# Editing an antibody Fv against the KH-like domain of Der

The target is the KH-like domain of the GTPase Der from Levilactobacillus brevis.

Target sequence: KRVQSATLNDVVMDAIALNPTPSDNGKRLRVYYATQVAIAPPTFVVFVNDPKMMHFSYERFLENQIREHFDFEGTPIHLIERARK

Starting Fv: VH: QVQLVESGGGVVRPGRSLRLSCAASGFTFSSYEMNWVRQAPGKGLEWVAYIYDKGNTKYYRDSVKGRFTISRDDSKNTLYLQMNSLRTEDTAVYYCARMNESKPSRGIHYYWMDVWGLGTTVTVSS VL: DIVMTQSPLSLSVTPGEPASISCRSSQSLVDFLGKNILDWYLQKPGHSPQLLIYLASRRHSGVPDRFSGSGSGTEYTLKISRVEAEDVGVYYCMQNLRKPFTFGQGTKLEIK

Predicted starting complex, target first:
Amino acid sequence: KRVQSATLNDVVMDAIALNPTPSDNGKRLRVYYATQVAIAPPTFVVFVNDPKMMHFSYERFLENQIREHFDFEGTPIHLIERARK
Amino acid sequence: QVQLVESGGGVVRPGRSLRLSCAASGFTFSSYEMNWVRQAPGKGLEWVAYIYDKGNTKYYRDSVKGRFTISRDDSKNTLYLQMNSLRTEDTAVYYCARMNESKPSRGIHYYWMDVWGLGTTVTVSS
Amino acid sequence: DIVMTQSPLSLSVTPGEPASISCRSSQSLVDFLGKNILDWYLQKPGHSPQLLIYLASRRHSGVPDRFSGSGSGTEYTLKISRVEAEDVGVYYCMQNLRKPFTFGQGTKLEIK
């Protein structure tokens, strides 16, 4: 199953509105955009300023938001953080 | 009541494979995420792998990626670790551990390993 | 990777006396909601590990109240107010703030 990128980005931005992204030493994890790169299993890349700033619980929160919105319940999904630069 | 029992350990030469099993009882296995943690002889604890309770999302420590596969069969209440291309540094007691989670707060959960298995010993030697 | 460093690596305590074990992390363990993502485990001789403290200060069910955890940021402490013979073993701190999850090297507690 492949999702539309515009809708995926809306879901991610809505999730960030619920819970602001992690910050570390005054620097905030910034999310630039997301895209789907695979379908078996569904794999999503979130482009960020620094992937090392992701927190386990926050990543799980984002995964659950994507799973719920696109009805992937019971389906493994992979979320990957990549640096844009 | 709540119990995890590992099996499948043994003595093998480098390059061989082993499959570890972790039998769960006393709780709803399908509702819990699971870990493998190992302990080399005389050494400390080292996290190995993690598997999500929904779907098959999996994470591994770098030194085992591509060689080890964590999996689960919820119908059999069993967690597995397939270990291929074993190396002497993989020698350890292997524990399975249940990951418990907090009630959500703003959709956020927190996690800790609240139940551990008895351990099974893997020895890789020439 | 977040490196977890425990001190002391070993201590010998007279029964009834207090004990204190420190854990330092190479990076802050405070998450985006201000929680301290640090657990403590005890491995008694010949046994598998057992959970003592989660979220830095919360006692797991069945853990005696003589065990307490505190700390924030990069510095955490496990205290035992009065050591008993059953407390002998190796204590580990552990973080699951960021993957890979990492443990401290362990602190062995012995009775004098």
């Amino acid at each position: 199953k492949r999702v539309q990128s515009a809708t995926l980005n809306d879901v991610v931005m809505d999730a960030i509105a619920l819970n602001p992204t992690p910050s570390d030493n005054g620097k905030r994890l910034r999310v630039y955009y997301a895209t789907q790169v695979a379908i078996a299993p569904p794999t999503f890349v979130v482009f960020v300023n620094d992937p090392k700033m992701m927190h386990f619980s926050y990543e799980r929160f984002l995964e659950n938001q994507i799973r719920e919105h696109f009805d992937f319940e019971g389906t493994p999904i992979h979320l990957i953080e990549r640096a844009r630069k | 009541q709540v119990q995890l029992v590992e099996s499948g350990g043994g003595v093998v030469r480098p390059g061989r494979s082993l499959r570890l099993s972790c039998a769960a009882s006393g709780f709803t296995f399908s509702s819990y995420e699971m870990n493998w943690v190992r302990q080399a002889p005389g050494k400390g604890l080292e996290w190995v792998a993690y598997i999500y309770d929904k779907g098959n999302t999996k994470y591994y420590r770098d030194s085992v990626k591509g060689r080890f596969t964590i999996s689960r069969d919820d119908s059999k209440n069993t967690l597995y670790l397939q270990m291929n291309s074993l190396r002497t540094e993989d020698t350890a007691v292997y524990y399975c551990a249940r990951m418990n989670e907090s009630k959500p707060s703003r959709g956020i959960h927190y996690y800790w390993m609240d139940v551990w298995g008895l351990g099974t010993t893997v020895t890789v030697s020439s | 990777d977040i490196v977890m460093t425990q001190s002391p690596l070993s201590l010998s305590v007279t029964p009834g006396e207090p004990a204190s074990i420190s854990c330092r992390s190479s990076q802050s363990l405070v998450d985006f909601l201000g929680k301290n993502i640090l657990d403590w485990y005890l491995q008694k001789p010949g046994h598998s590990p057992q959970l003592l403290i989660y979220l830095a200060s919360r006692r797991h069910s069945g853990v005696p109240d003589r065990f307490s955890g505190s700390g924030s940021g990069t510095e955490y402490t496990l205290k035992i107010s009065r050591v008993e013979a059953e407390d002998v073993g190796v204590y580990y701190c552990m973080q699951n703030l960021r993957k890979p999850f990492t443990f401290g090297q362990g602190t062995k507690l012995e009775i004098k």

Every structure and outcome here is computed, and none has been checked by experiment. Numbering runs sequentially along each chain rather than following an antibody scheme. Antibody residues are marked heavy or light, and unmarked residues belong to the target.

## The site

The site centres on the target helix bearing F56, S57, R60 and F61. Heavy Y50, heavy Y111 and light F101 surround F56, while heavy E33 pairs with R60. Heavy CDR2 reaches P76 and I77, heavy CDR3 reaches L18 and N19, and the light chain covers P22, D24 and H55.

## Trial 1: heavy I108V, light L33Q

Heavy I108 rests against N19 and F61, while light L33, in CDR1, has no steady partner. With both edits, predicted binding is improved, and this design becomes the running best. The smaller valine retains F61, and the glutamine hydrogen-bonds to N19. A polar partner may suit that amide, though neither edit is tested alone.

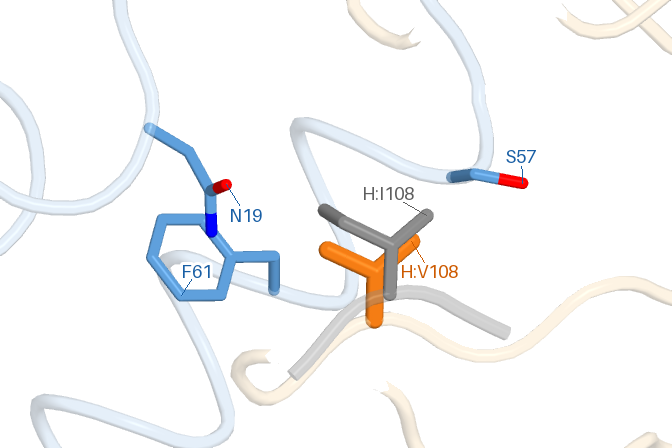
Heavy I108V beside N19, S57 and F61, with the old side chain gray, the new one orange and target residues blue. The close-ups each come from a single predicted structure, whose polar contacts are dashed; the text follows the consensus of the predictions, so the two can differ.

## Trial 2: heavy E33I, Y52E, R106G and Y110R

Heavy E33 pairs with R60, heavy Y52 contacts R60 and R67, heavy R106 bonds to L18 and N19, and heavy Y110 touches S57. The combination is predicted to be neutral. Heavy R110 loses S57, but heavy E52 and heavy D53 form salt bridges with R60, perhaps replacing the one removed.

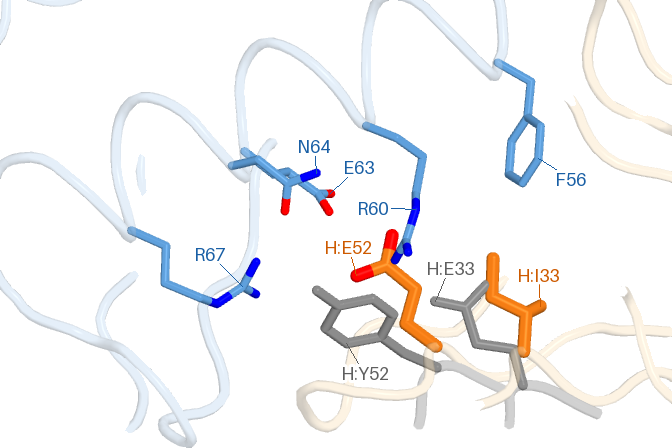
Heavy Y52E and E33I with F56, R60, E63 and R67.

## Trial 3: heavy Y52L and D53E

In CDR2, heavy Y52 lies against R60 and hydrogen-bonds to R67; heavy D53 has no lasting contact. Predicted binding is probably reduced. The leucine only grazes R60 and the glutamate finds no partner, so the tyrosine's contacts seem to go unreplaced.

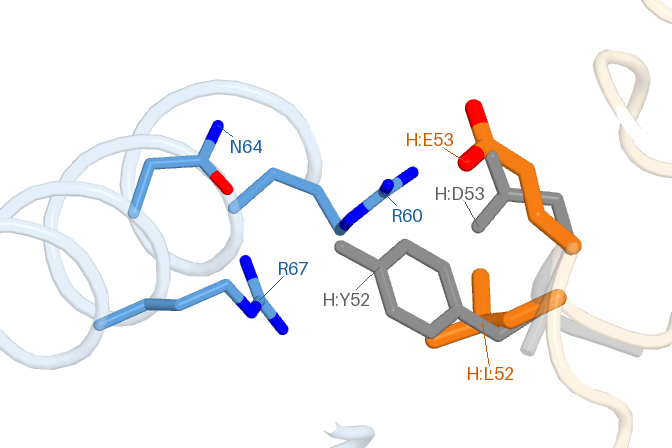
Heavy Y52L and D53E with R60, N64 and R67.

## Trial 4: heavy D53E and N56V

Heavy D53 is unengaged, while heavy N56 touches P76 and H78, its backbone bonding to the latter. This design underperforms in silico. The valine keeps only P76 and the glutamate stays unpaired. Lost hydrogen bonds, including one from heavy Y50 to R60, may contribute.

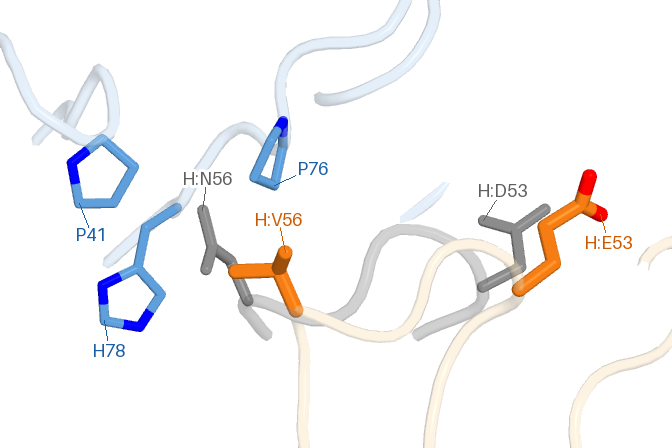
Heavy N56V and D53E with P41, P76 and H78.

## Trial 5: heavy Y52A, N56P and S102E, light R98K

Heavy Y52 meets R60 and R67, heavy N56 meets P76 and H78, and heavy S102 is free. Light R98, in CDR3, engages D24, K52 and M53. Predicted binding is essentially unchanged. The proline nestles against P41, P76 and I77, and the lysine adds H55, possibly offsetting several lost R60 contacts.

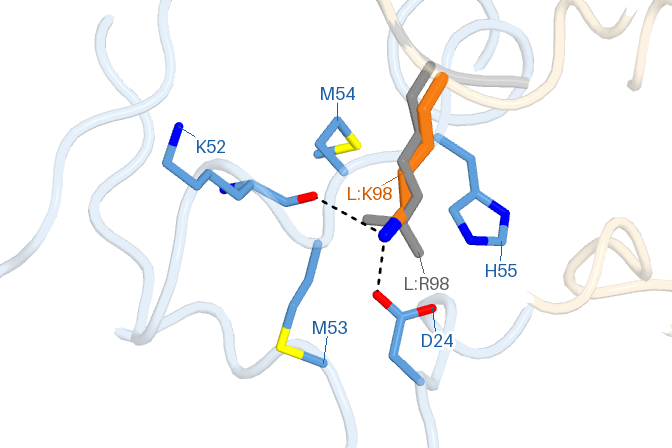
Light R98K with D24, K52, M53 and H55.

## Trial 6: heavy N56R and V108N

Heavy N56 sits on P76 and H78, and heavy V108 on F61. Predicted binding is sharply reduced. The arginine lies against P41 and P76, while the asparagine loses F61. Both put polar groups at nonpolar surfaces, a likely cost that cannot be divided between them.

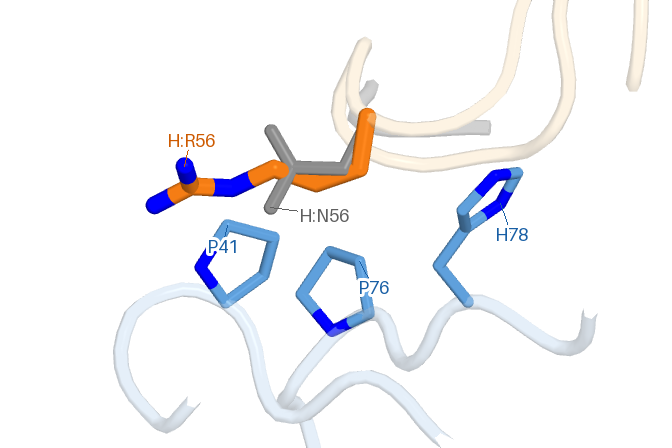
Heavy N56R with P41, P76 and H78.

## Trial 7: heavy Y52E, N56V and R106L, light F32M

The three heavy residues contact R60, R67, P76, H78, L18 and N19 between them, while light F32 spans N19, P22, S57 and Y58. The set is predicted to be deleterious. Heavy E52 pairs with R60 and R67 but approaches the like-charged E63, and heavy E33 and heavy Y111 lose their bonds to R60. The leucine makes only glancing contacts, and the methionine gives up N19 and S57. These losses plausibly add up.

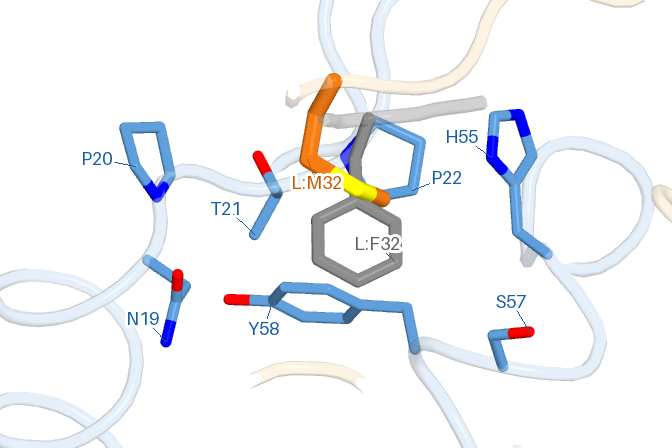
Light F32M with N19, P22, H55, S57 and Y58.

## Trial 8: heavy E33I, light N96T

Heavy E33, in CDR1, forms a salt bridge with R60, and light N96 just brushes F56. The pair outperforms the running best in silico and is carried forward. The isoleucine presses against F56 and R60, heavy D53 takes over the salt bridge, and the threonine remains marginal. Covering F56 while keeping R60 paired may explain the gain, although heavy E33I brings no net benefit among the edits of trial 2.

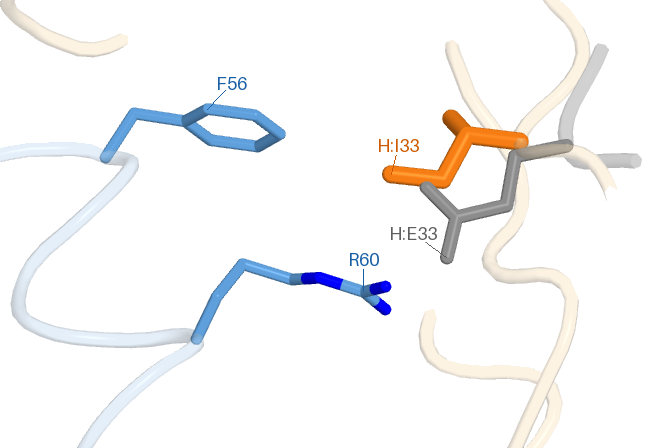
Heavy E33I with F56 and R60.

## Trial 9: heavy R106G, light R98K

Heavy R106 contacts L18 and N19, and light R98 now holds only D24. The edits are predicted to be neutral. The glycine scarcely reaches the target, while the lysine adds K52, M53 and H55. The effects may cancel, or both may be small.

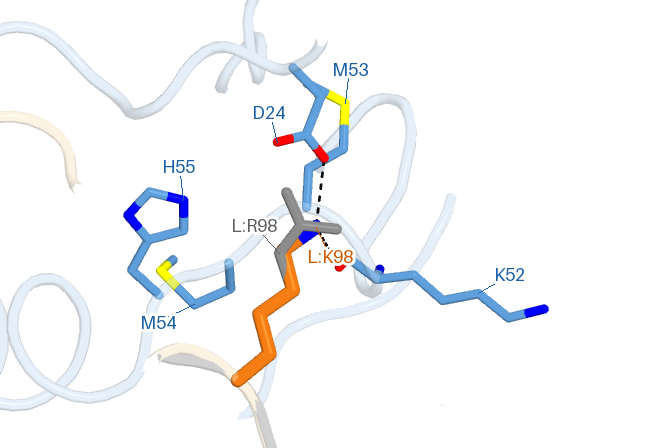
Light R98K with D24, K52, M53 and H55.

## Trial 10: heavy Y52A, E101S and K103D, light R98Y

Heavy Y52 now contacts F56, E59, R60 and E63. Heavy E101 skims R60, heavy K103 is free, and light R98 pairs with D24. In silico, the variant performs about as well as the running best. The alanine sheds most contacts, and light Y98 trades D24 for M53 and H55, suggesting that neither the old ring nor that salt bridge is essential.

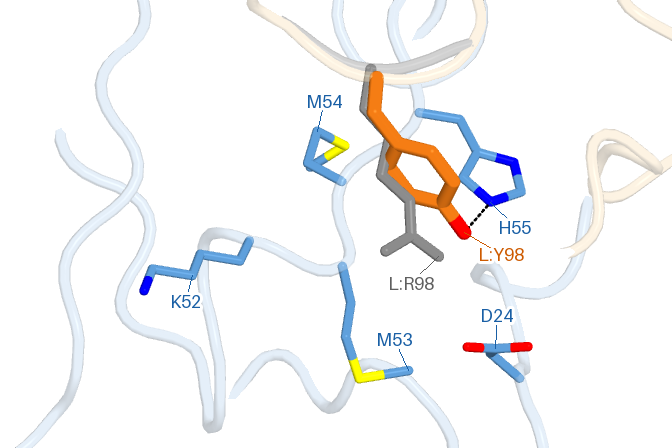
Light R98Y with D24, M53 and H55.

## Trial 11: heavy Y52L, D53E and N56V, light R98K

Heavy Y52 lies along the helix, heavy D53 pairs with R60, heavy N56 now only grazes P76, and light R98 pairs with D24. Together the edits are predicted to be beneficial, and all four enter the running best. The leucine rests on R60, both salt bridges survive, and the valine covers P41 and P76. The lysine adds a hydrogen bond to the K52 backbone and packing against M53 and H55.

The same heavy edits fare less well in trials 3 and 4, so context probably matters. Here the acid at heavy 53 already has a partner, and heavy N56 has little to lose.

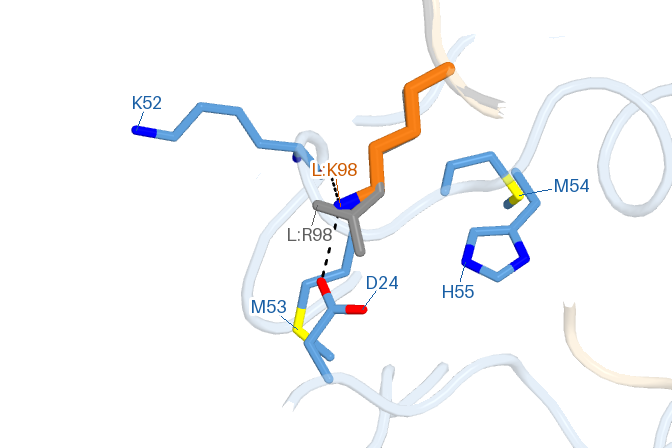
Light R98K with D24, K52, M53 and H55.

## Trial 12: heavy L52E and H109E

Heavy L52 touches R60, and the backbone of heavy H109 bonds to S57. Predicted binding stays about level. Both glutamates pair with R60, but heavy E52 also nears E63, where repulsion may cancel the gain.

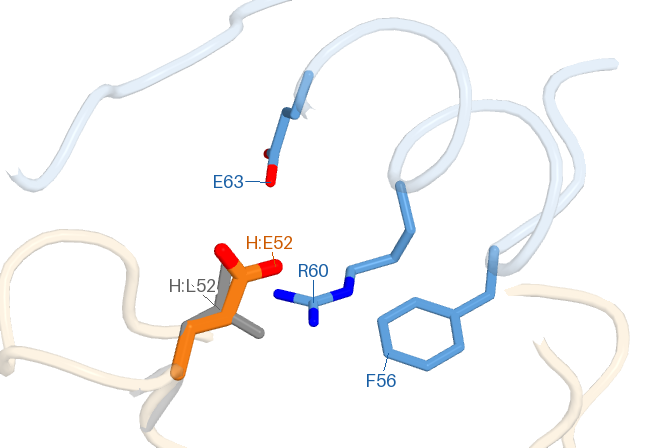
Heavy L52E with F56, R60 and E63.

## Trial 13: heavy K54G and R106G

Heavy K54 lies over G74 and P76, while heavy R106 touches L18 and bonds to N19 through its backbone. Removing both side chains is predicted to be neutral. The backbone bond survives, and the lost packing appears to matter little.

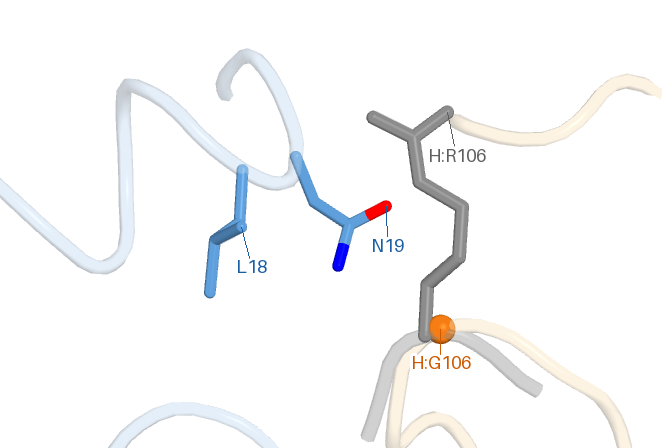
Heavy R106G with L18 and N19.

## Trial 14: heavy L52A and R106G

The side chains being trimmed rest on R60 and L18, respectively. Predicted binding is effectively unchanged. The glycine keeps the N19 bond, and heavy I33 contacts R60 as the alanine withdraws, which may compensate.

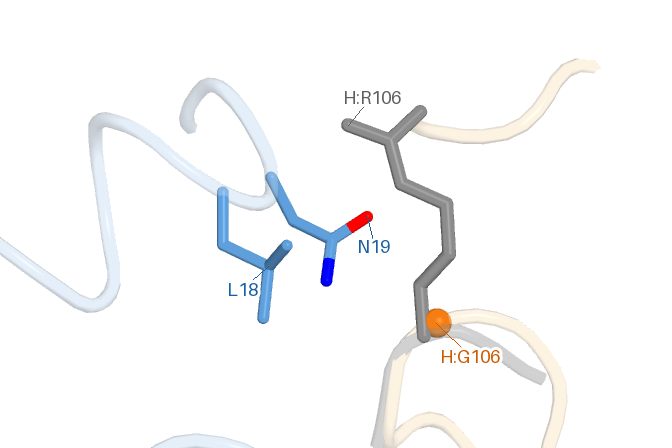
Heavy R106G beside L18 and N19.

## Trial 15: heavy Y110I, light F32S

Both aromatic rings touch S57, and light F32 also covers N19, P22 and Y58. The variant roughly matches the running best in silico. The isoleucine has no steady contact and the serine keeps only P22. Some packing appears elsewhere, but the contacts do not clearly explain this tolerance.

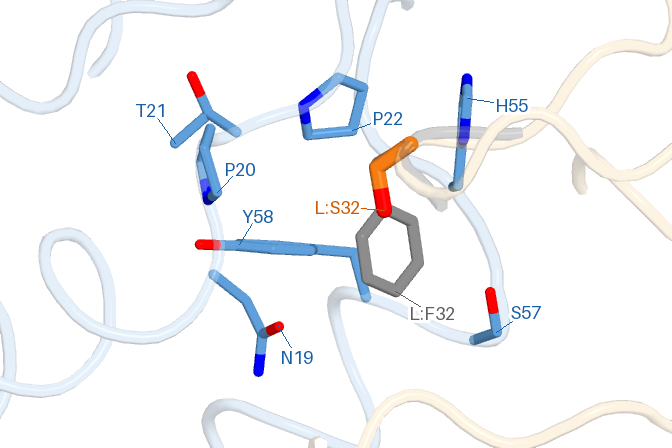
Light F32S with N19, P22, S57 and Y58.

## Trial 16: heavy K54G, light Q33K

Heavy K54 covers G74 and P76, and light Q33 hydrogen-bonds to N19. The predicted effect is neutral. Both replacements make only fleeting contact, suggesting that this bond to N19 is dispensable.

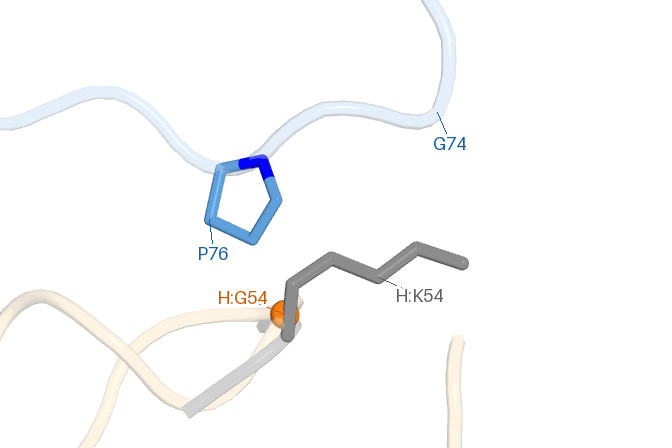
Heavy K54G with G74 and P76.

## Trial 17: heavy L52A and M99L, light Q33L and H60Y

Heavy L52 meets R60 and light Q33 bonds to N19; heavy M99 and light H60 lack steady partners. Predicted binding remains about the same. Heavy L99 reaches F56 as heavy I33 leaves it, perhaps an even exchange. Restoring light L33 costs nothing evident, again hinting that the glutamine is optional.

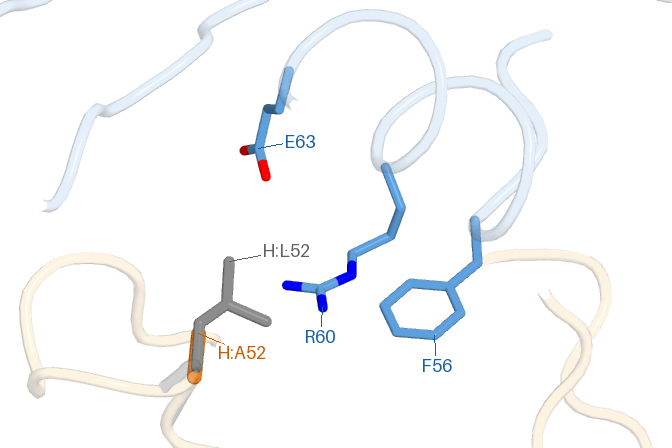
Heavy L52A with F56, R60 and E63.

## Trial 18: heavy L52R, light K98L

Heavy L52 rests on R60, and light K98 engages D24, K52, M53 and H55. This pair underperforms in silico. The arginine pairs with E63 but puts positive charge beside R60, which loses its contacts with heavy Y111. The leucine gives up D24 and K52. Since trial 10 tolerates losing D24, repulsion at R60 is the likelier cause, though it is not isolated.

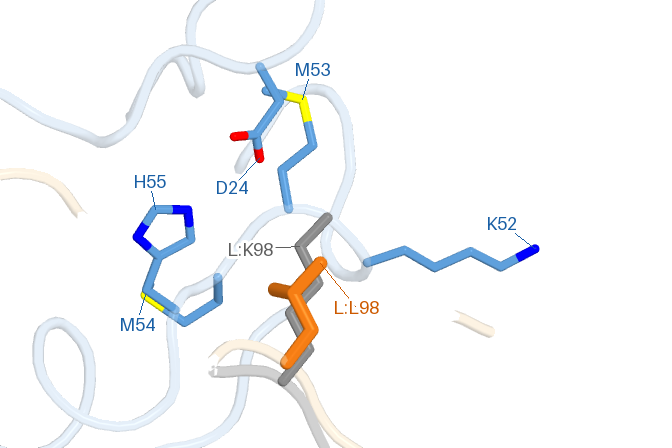
Light K98L with D24, K52, M53 and H55.

## Trial 19: heavy I33F and K54L

Heavy I33 touches F56, and heavy K54 touches G74 and P76. The edits are predicted to be neutral. The phenylalanine spans F56 and R60, and the leucine meets T75 and P76. R60 loses its bonds to heavy E53 and heavy Y111, possibly offsetting the added packing.

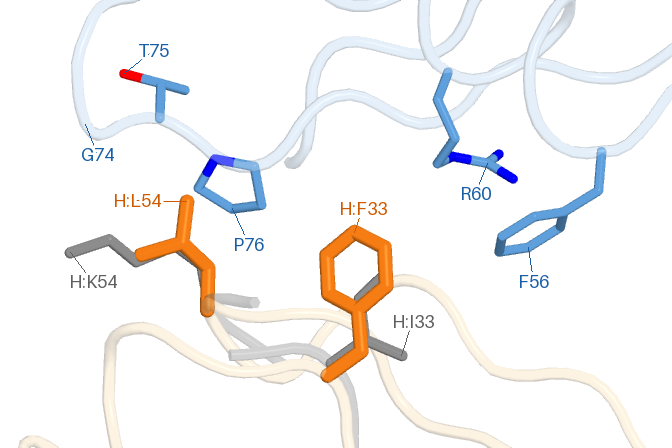
Heavy K54L and I33F with F56, R60, G74, T75 and P76.

## The final design

The overall best comes from trial 11, and its predicted binding is greatly improved over the start, with a confidently modelled interface. It carries heavy E33I, Y52L, D53E, N56V and I108V, plus light L33Q, N96T and R98K.

Final Fv: VH: QVQLVESGGGVVRPGRSLRLSCAASGFTFSSYIMNWVRQAPGKGLEWVAYILEKGVTKYYRDSVKGRFTISRDDSKNTLYLQMNSLRTEDTAVYYCARMNESKPSRGVHYYWMDVWGLGTTVTVSS VL: DIVMTQSPLSLSVTPGEPASISCRSSQSLVDFQGKNILDWYLQKPGHSPQLLIYLASRRHSGVPDRFSGSGSGTEYTLKISRVEAEDVGVYYCMQTLKKPFTFGQGTKLEIK

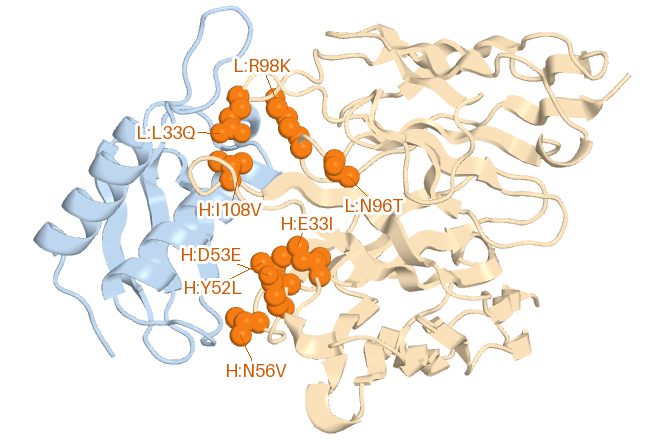
The final complex, with the target pale blue, the antibody pale orange and side chains that differ from the start as orange spheres.

## What this target wants

The predictions favor a hydrophobic enclosure for F56, supplied by heavy I33, heavy Y50, heavy Y111 and light F101, and an acidic partner for R60, here heavy E53. They also favor compact nonpolar side chains at heavy 108, against F61, and, in the right context, at heavy 56, against P41 and P76. Lysine at light 98 suits the patch around D24 and H55. Light L97 bonds to the F56 backbone and light K99 pairs with E59, though neither is tested by an edit.

The side chains at heavy 54, heavy 106 and light 33 appear negotiable, and heavy 52 can shrink to alanine. The predictions argue against positive charge beside R60, and against combining arginine at heavy 56 with a polar residue at heavy 108. Extra acids around an already paired R60 bring no predicted gain. Because every trial changes several residues, each preference is best read together with its neighbours.